The target is the retrotransposon gag domain-containing protein from Austropuccinia psidii MF-1.

Here is its sequence: MGQALLKEVPKLKEWPHLSGEGEYDHMEFIRGIELIKEDFKLLDRLVKSRFNTLFTKSAHRWYIKLSQEHGNQSWTWWKAQIINKWANDAWRLKVETAFESTKCNADKDKALP

And here is our starting antibody Fv, with VH and VL each numbered sequentially: VH: QVELVQSGAEVKKPGESLKISCKGSGYTLTNYWIGWVRQAPGKGLEWMGIIDFSDGGTRYSPSFQGQVTISADKSISTAYLQWSSLKASDTAMYYCATLIITLQVLDYWGQGTLVTVSS VL: DIALTQPASVSGSPGQSITISCTGTSSDPGGYNIGSWYQQHPGKAPKLMIYDVSKRPSGVSNRFSGSKSGNTASLTISGLQAEDEADYYCSSFNYKTFFVVFGGGTKLTVL

Predicted complex (target, then binder):
């Protein structure tokens, strides 16, 4: 029995898209896909079948090249590739700041005279 | 503050099953990835694999594919490492650690769970 | 897969500088960067000392520095102290396989 008979999966235009150009947010793209995947219990292949439409402009050219080079890969693999390729400097700074923030609290405890 | 607390030491016999846990708290928006690392007595660190808490996706090192099961319960922020049938060679310290993909590092480490398998 | 080769041991006297090398035997430039170092005292969990080749987390002494030349990363400890006696592991992240790779480890003895 098909799972689509129980719920309506959002149409492609309602899915998040990633262009890799101008203002984009790779984490919002990932989170948007993950919410849909979780809500409708989609298998990886059903998510990946939409990638050709969801990646646009520079990100589409990157997706085609990567897909040809690496073949069938899990959503977890693709998530890592998106983070590695499309994380911008603002995001990297945000992650590094959060990382250092946790270290500063530990240092205060150790440094007390 | 991020903290990983692992289940206590285990003494087992060959052939027994085991599931050890790694409970996290204080996760940041970037730290939904937990890796497992093995260290046999007197030996180096060995990467076992990871789990992504967002959807339960796993990736195993080839040496551990099919040898262990990595799983998670997102609702209690807990990752698991499981054997269906322990061997004496499974005797080791097992660490969980947070993986920060963007920085490519294992940041916070649990205290370790010593697993001893002997007849 | 990349293999990371470290010397089994190194030693130095208090106040000296020592360097631990880590050489990749098969690497893809940019994808297999040997970028992190971990310190492990006996019975303790590893601690991150260096990331992104040469950056130190807050709380790590500036006596620890990292560098890289070609496929060889180096950890340098200056002003060697007794507490630096530990095992040291280099590490690389393989973004294609999503694996963390560790070197074999180097035991540092402070004489």
């Amino acid at each position: 029995m098909g799972q689509a008979l129980l719920k309506e999966v959002p149409k492609l235009k309602e899915w998040p898209h990633l262009s890799g150009e101008g203002e984009y947010d790779h984490m919002e793209f990932i989170r948007g896909i993950e919410l849909i995947k979780e809500d409708f219990k989609l298998l990886d292949r059903l998510v990946k079948s939409r990638f050709n439409t969801l990646f646009t402009k520079s990100a589409h050219r990157w997706y085609i090249k990567l897909s040809q080079e690496h073949g069938n890969q899990s959503w977890t693999w693709w998530k890592a590739q998106i983070i590695n390729k499309w994380a911008n400097d603002a995001w990297r700074l945000k992650v590094e700041t959060a990382f250092e923030s946790t270290k500063c609290n530990a240092d205060k405890d150790k440094a007390l005279p | 503050q991020v903290e990983l607390v692992q289940s206590g030491a285990e003494v087992k016999k060959p052939g027994e099953s085991l599931k050890i846990s790694c409970k996290g708290s204080g996760y940041t928006l970037t730290n939904y990835w937990i890796g497992w690392v093995r260290q046999a007595p007197g030996k180096g660190l060995e990467w076992m694999g990871i789990i992504d808490f967002s959807d339960g996706g796993t990736r195993y090192s080839p040496s551990f594919q099919g040898q262990v099961t990595i799983s998670a319960d997102k609702s209690i922020s807990t990752a698991y490492l499981q054997w269906s049938s322990l061997k004496a060679s499974d005797t080791a310290m097992y660490y969980c650690a947070t993986l920060i993909i963007t920085l490519q590092v294992l940041d916070y480490w649990g205290q370790g769970t010593l697993v001893t398998v002997s007849s | 897969d990349i293999a990371l080769t470290q010397p089994a041991s190194v030693s130095g006297s208090p106040g000296q500088s020592i360097t631990i090398s880590c050489t990749g035997t098969s690497s893809d430039p940019g994808g297999y960067n040997i970028g992190s170092w971990y310190q492990q005292h006996p019975g303790k969990a590893p601690k991150l000392m260096i990331y992104d080749v040469s950056k130190r987390p807050s709380g790590v002494s500036n006596r620890f520095s990292g560098s890289k030349s070609g496929n060889t990363a180096s950890l340098t400890i200056s002003g060697l102290q007794a507490e630096d006696e530990a095992d040291y592991y280099c590490s690389s992240f393989n973004y294609k396989t999503f694996f963390v790779v560790f070197g074999g480890g180097t035991k540092l003895t402070v004489l």

Every structure and outcome that follows is predicted by a structural model, so treat it as plausible but unmeasured.

When VL Y51→M is introduced, the predicted complex with the target is weaker. This framework tyrosine lies against target E96 and F99 and hydrogen-bonds to E96. The methionine variant cannot be placed reliably, so we cannot see what the new side chain does. The starting design remains the current lead.

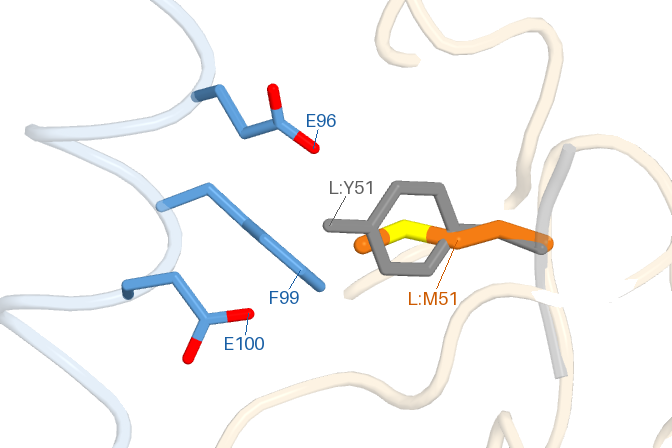
VL Y51→M is laid onto the earlier pose, with the old side chain gray, the new one orange and target E96, F99 and E100 blue. The close-ups each come from a single predicted structure, whose polar contacts are dashed; a bond that most other predictions lack is treated as absent in the text.

Once VH W33→N/VH D107→L/VL K96→F is in the sequence, predicted affinity is far lower. In the current lead, VH W33 rests on target T76 and K79, while VH D107 touches target F99 and forms a salt bridge with K103. VL K96 meets target H70 and has a backbone hydrogen bond with W77. With no trustworthy structure for this combination, we cannot single out a cause, and we keep none of it.

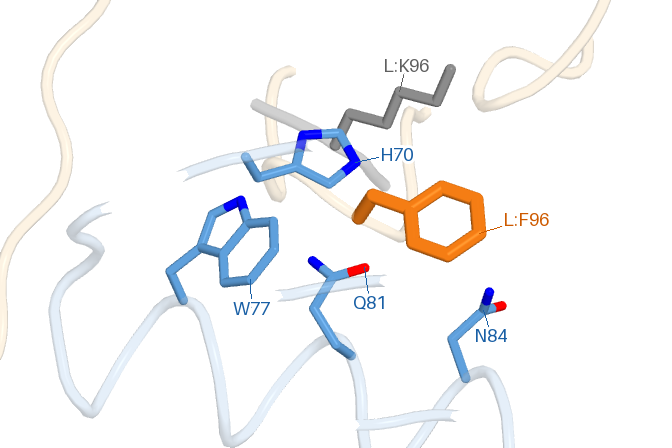
VL K96→F is laid onto the earlier pose beside target H70, W77, Q81 and N84.

Once the VL F98→L variant is adopted, the binder is predicted to bind the target far more tightly. In CDR-L3, the phenylalanine touches target A80, whereas the leucine settles against T76 and W77. Elsewhere, VH D52 gains a hydrogen bond to target T76, and VL P57 reaches target K103. A smaller, more flexible hydrophobic side chain may fit this helical surface better than a rigid ring. This becomes the current lead.

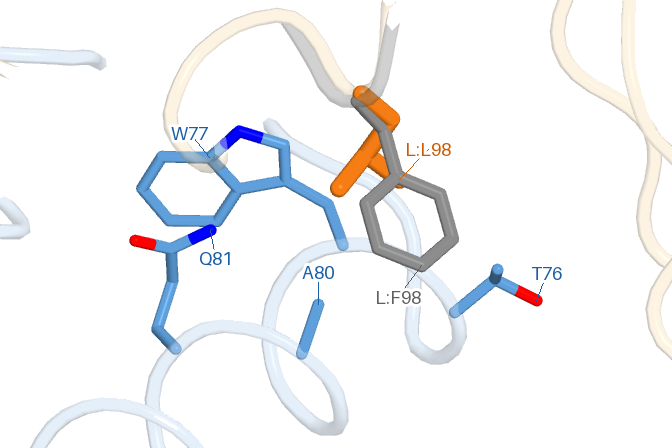
VL F98→L is shown with target T76, W77, A80 and Q81.

Carrying VH T102→L/VL S58→G/VL Y95→V, the binder is expected to attach more firmly. In CDR-H3, VH L102 keeps the threonine's contacts with target R92 and V95 and exchanges W91 for A87. In CDR-L2, VL G58 retains a backbone hydrogen bond with target E100 but gives up the serine's side-chain bond and its contact with target K103. In CDR-L3, VL V95 preserves the tyrosine's contacts with target Q81 and N84 and adds A80.

VH I101 also reaches target A80, while VL Y51 lets go of target E96. Better hydrophobic packing may outweigh the lost polar contacts, although no mutation can take the credit alone. We carry all three forward.

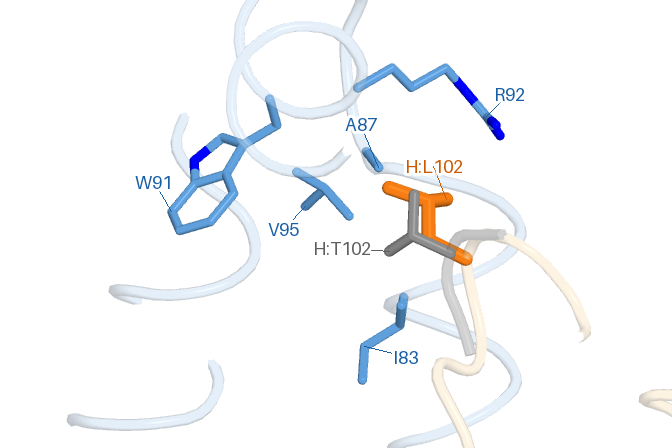
VH T102→L appears among target I83, A87, W91, R92 and V95.

When VH D107→K/VL G58→S/VL L98→F is introduced, the modelled complex is weaker. In CDR-H3, VH K107 still touches target F99 but loses the salt bridge to K103. VL S58, like the glycine, bonds to target E100, and VL F98 spreads over target T76, W77 and A80, where the leucine in the current lead touches only W77. The pose also shifts. Either the charge reversal or the returning ring could plausibly be responsible, and the current lead stands.

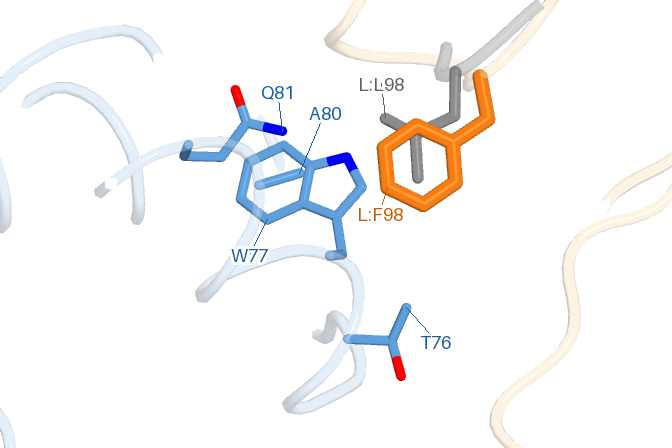
VL L98→F is drawn beside target T76, W77, A80 and Q81.

Once VH D52→I/VH I100→V/VL R56→D is in the sequence, computed affinity is far lower. Beforehand, VH D52 in CDR-H2 touches target T76 and pairs with K79, though it sits close to the like-charged E34. VH I100 leans on target F99, and VL R56 only grazes target E100. The model finds no dependable arrangement for the variant, so the cause stays open, and we set it aside.

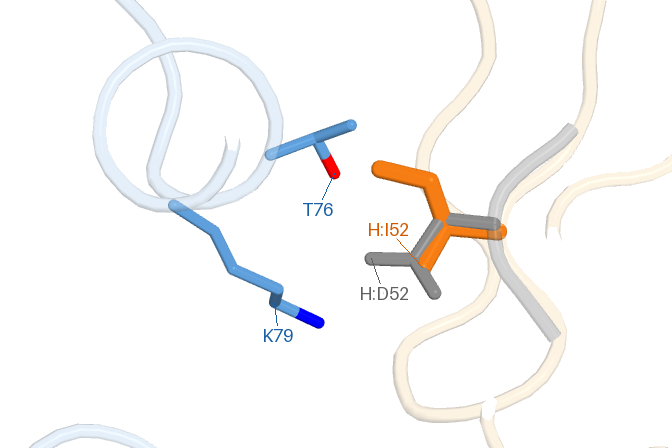
VH D52→I is laid onto the earlier pose next to target T76 and K79.

Once the VH W33→F variant is adopted, the binder is predicted to bind much as before. This CDR-H1 tryptophan spans target T76, K79 and A80, while phenylalanine reaches only T76. VH S54 loses its hydrogen bond to target K79, and VH D52 gains one to target T76. A smaller aromatic ring seems sufficient, but the current lead keeps tryptophan.

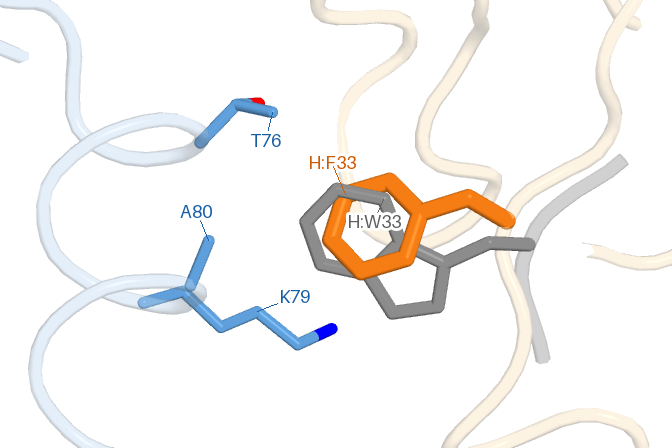
VH W33→F is shown with target T76, K79 and A80.

Carrying VH D52→P/VL Y51→I/VL G58→F, the binder is expected to attach less firmly. VH P52 touches target T76 and K79 without the aspartate's salt bridge, although VH D55 now pairs with that lysine. VL I51 stays on target F99 but lacks the tyrosine's hydrogen bond to E100. VL F58 lies against target E100 and K103 in place of the glycine's backbone bond to E100. Trading these polar interactions for nonpolar contact all at once may be costly, but the step cannot tell us which trade matters. We keep none of them.

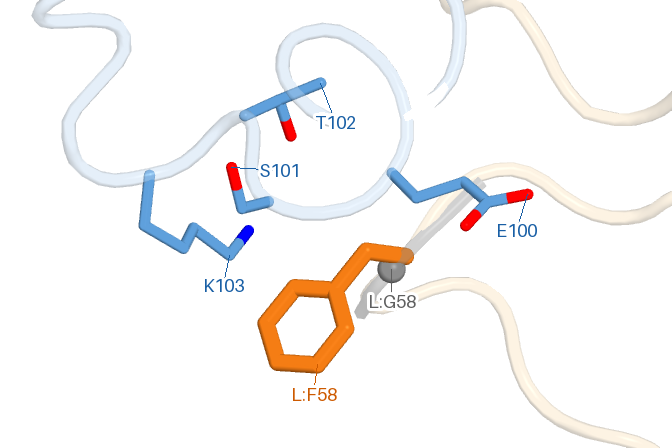
VL G58→F appears beside target E100, S101, T102 and K103.

When VH Y108→N is introduced, the predicted complex is essentially no different. This CDR-H3 tyrosine hydrogen-bonds to target T102, whereas asparagine merely brushes target K103. That bond apparently contributes little, and the current lead is unchanged.

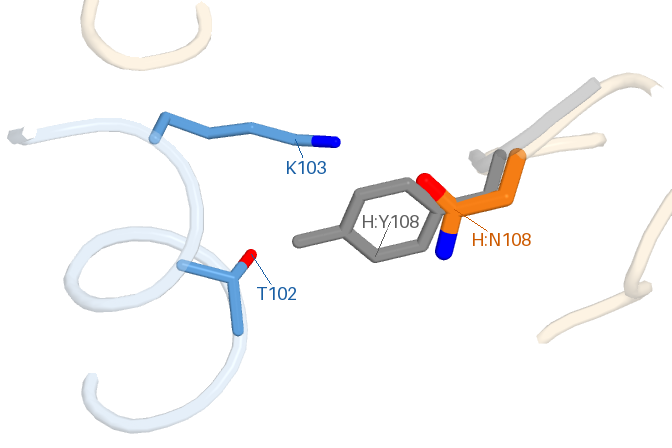
VH Y108→N is drawn with target T102 and K103.

Once VH G57→N is in the sequence, predicted affinity is about the same. The CDR-H2 glycine hardly reaches target T76, while asparagine hydrogen-bonds to both T76 and D44. Polar groups must shed water to make such bonds, which may cancel the benefit. We stay with glycine.

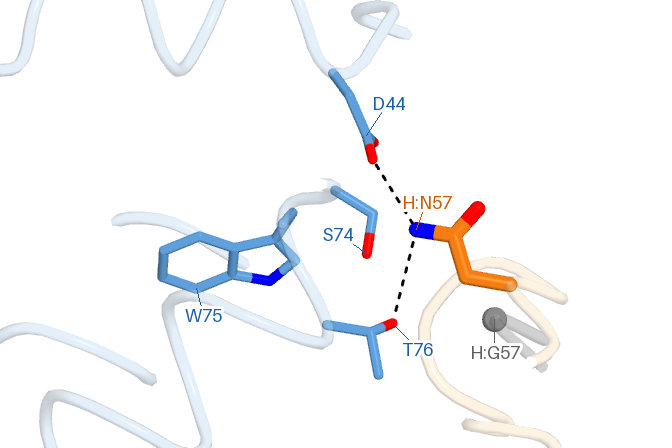
VH G57→N is shown among target D44, S74, W75 and T76.

Once the VL Y51→A variant is adopted, the modelled binder holds the target about as before. Alanine still touches target F99 but loses the tyrosine's bond to E100. The pose shifts, bringing new hydrogen bonds between VH Q104 and target N84 and between the backbones of VL G58 and target F99, which may compensate. The contacts do not explain why methionine fares worse in the starting design. Tyrosine stays in the current lead.

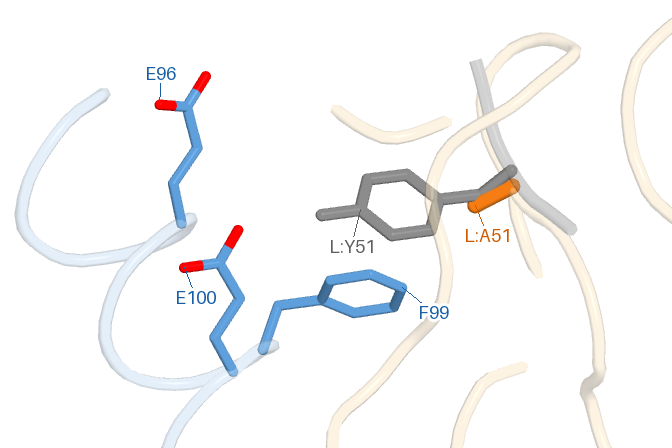
VL Y51→A appears with target E96, F99 and E100.

Carrying VH D52→S, the binder is predicted to attach more firmly. The aspartate's salt bridge with target K79 comes with a negative charge close to target E34. Serine gives up contact with target T76 but still engages K79 through a hydrogen bond. VH N31 now reaches target M27, and VH W33 extends to target I83.

A small, neutral hydroxyl plausibly eases repulsion while keeping a polar link that isoleucine and proline side chains cannot offer. The relief may be partial, since VH D55 now lies near target E34 instead of D44. This is our new current lead.

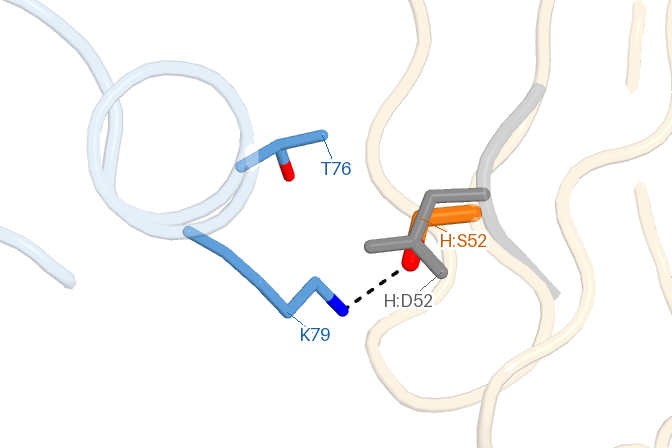
VH D52→S is drawn beside target T76 and K79.

When VL K96→N is introduced, the computed complex is about as tight as before. Like the CDR-L3 lysine, asparagine touches target H70 and has the backbone bond with W77, but it drops the hydrogen bond to Q81. That bond looks dispensable, and the current lead stands.

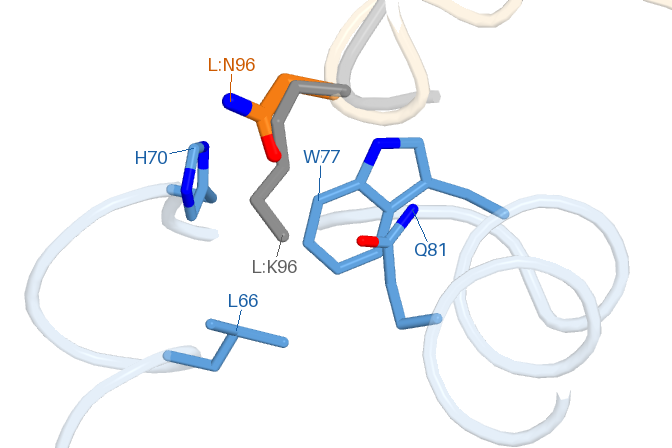
VL K96→N is shown with target L66, H70, W77 and Q81.

Once VL K96→P is in the sequence, expected affinity is essentially unchanged. Proline loses the contacts with target H70 and Q81, yet the backbone bond with W77 survives. Elsewhere, VH Y108 and VL Y51 gain hydrogen bonds to target T102 and E96, respectively. We keep lysine.

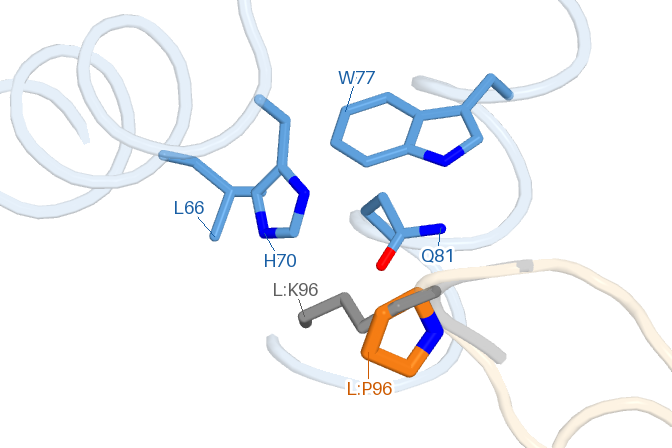
VL K96→P appears beside target L66, H70, W77 and Q81.

Once the VL K96→Q variant is adopted, the binder is predicted to bind much as before. Glutamine retains the contact with target H70 and the backbone bond with W77, without the lysine's bond to Q81. These single mutations suggest that the backbone matters more here than the charge, although phenylalanine is untested on its own. The current lead is unchanged.

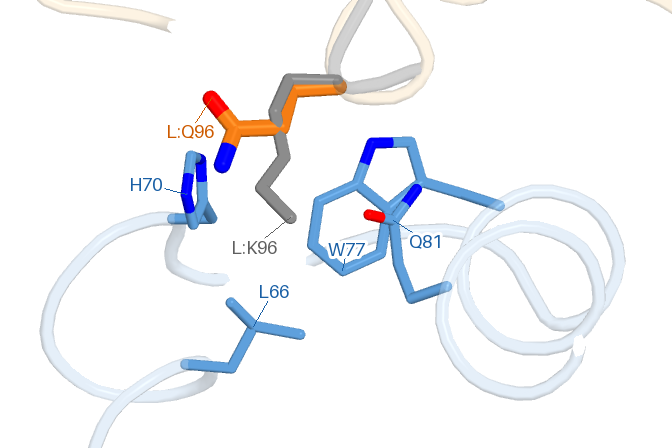
VL K96→Q is drawn among target L66, H70, W77 and Q81.

Carrying VH D107→S, the binder is expected to attach with about equal firmness. Serine stays against target F99 but loses both the salt bridge and the backbone bond with target K103. So losing that bridge is unlikely, by itself, to explain the earlier combinations containing leucine or lysine here. We retain aspartate.

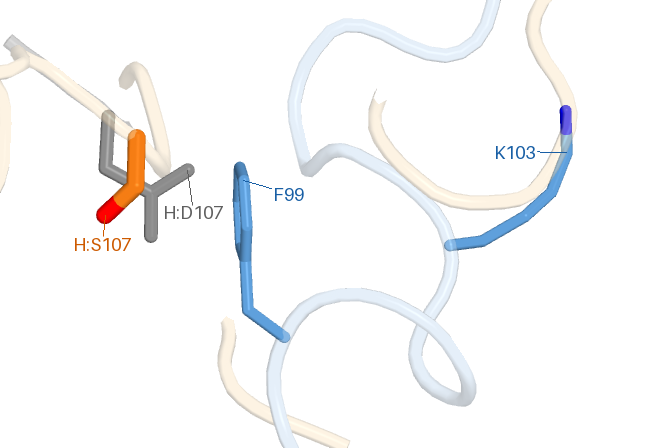
VH D107→S is shown with target F99 and K103.

The best design overall carries VH D52→S/VH T102→L/VL S58→G/VL Y95→V/VL F98→L. Its interface is modelled with confidence, and it is predicted to bind far better than the start.

Here is its sequence: VH: QVELVQSGAEVKKPGESLKISCKGSGYTLTNYWIGWVRQAPGKGLEWMGIISFSDGGTRYSPSFQGQVTISADKSISTAYLQWSSLKASDTAMYYCATLIILLQVLDYWGQGTLVTVSS VL: DIALTQPASVSGSPGQSITISCTGTSSDPGGYNIGSWYQQHPGKAPKLMIYDVSKRPGGVSNRFSGSKSGNTASLTISGLQAEDEADYYCSSFNVKTLFVVFGGGTKLTVL

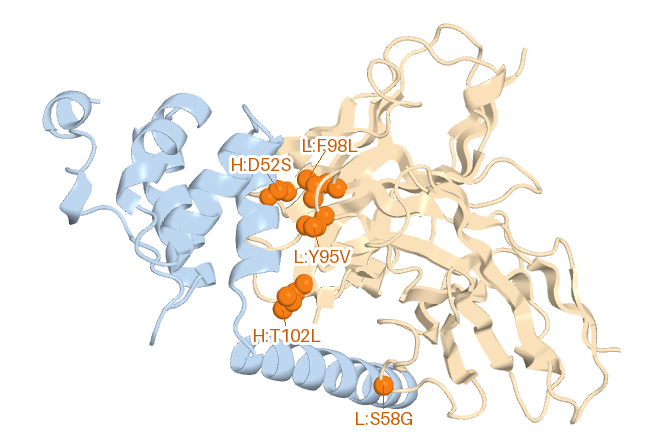
The whole final complex shows the target in pale blue and the binder in pale orange, with side chains that differ from the start as orange spheres.

So what does this target want from a binder? The predictions favor hydrophobic cover over two helical stretches. Along target T76 to N84, that comes from an aromatic ring at VH 33 and from VH I101, VL V95 and VL L98, with leucine over phenylalanine at VL 98 the clearest single preference. Along target R92 to F99, it comes from VH I100, L102 and L103, together with VL L48, Y51 and P57. Leucine at VH 102, valine at VL 95 and glycine at VL 58 are supported only as a set.

Around target K79 and E34, the predictions favor a small, neutral hydrogen-bonding side chain at VH 52, alongside VH S54, while VH D55 supplies the salt bridge to the lysine. VH K74 and VL K55 offer positive partners to target E38 and E96, though neither is varied here. VH 57, 107 and 108 and VL 96 tolerate the single mutations tried, so adding or removing a polar contact there is a poor guide to predicted affinity.

The predictions advise against an acid at VH 52, phenylalanine at VL 98 and, at least in the starting design, methionine at VL 51. They also disfavor the combinations that put a nonpolar residue at VH 52, or leucine or lysine at VH 107.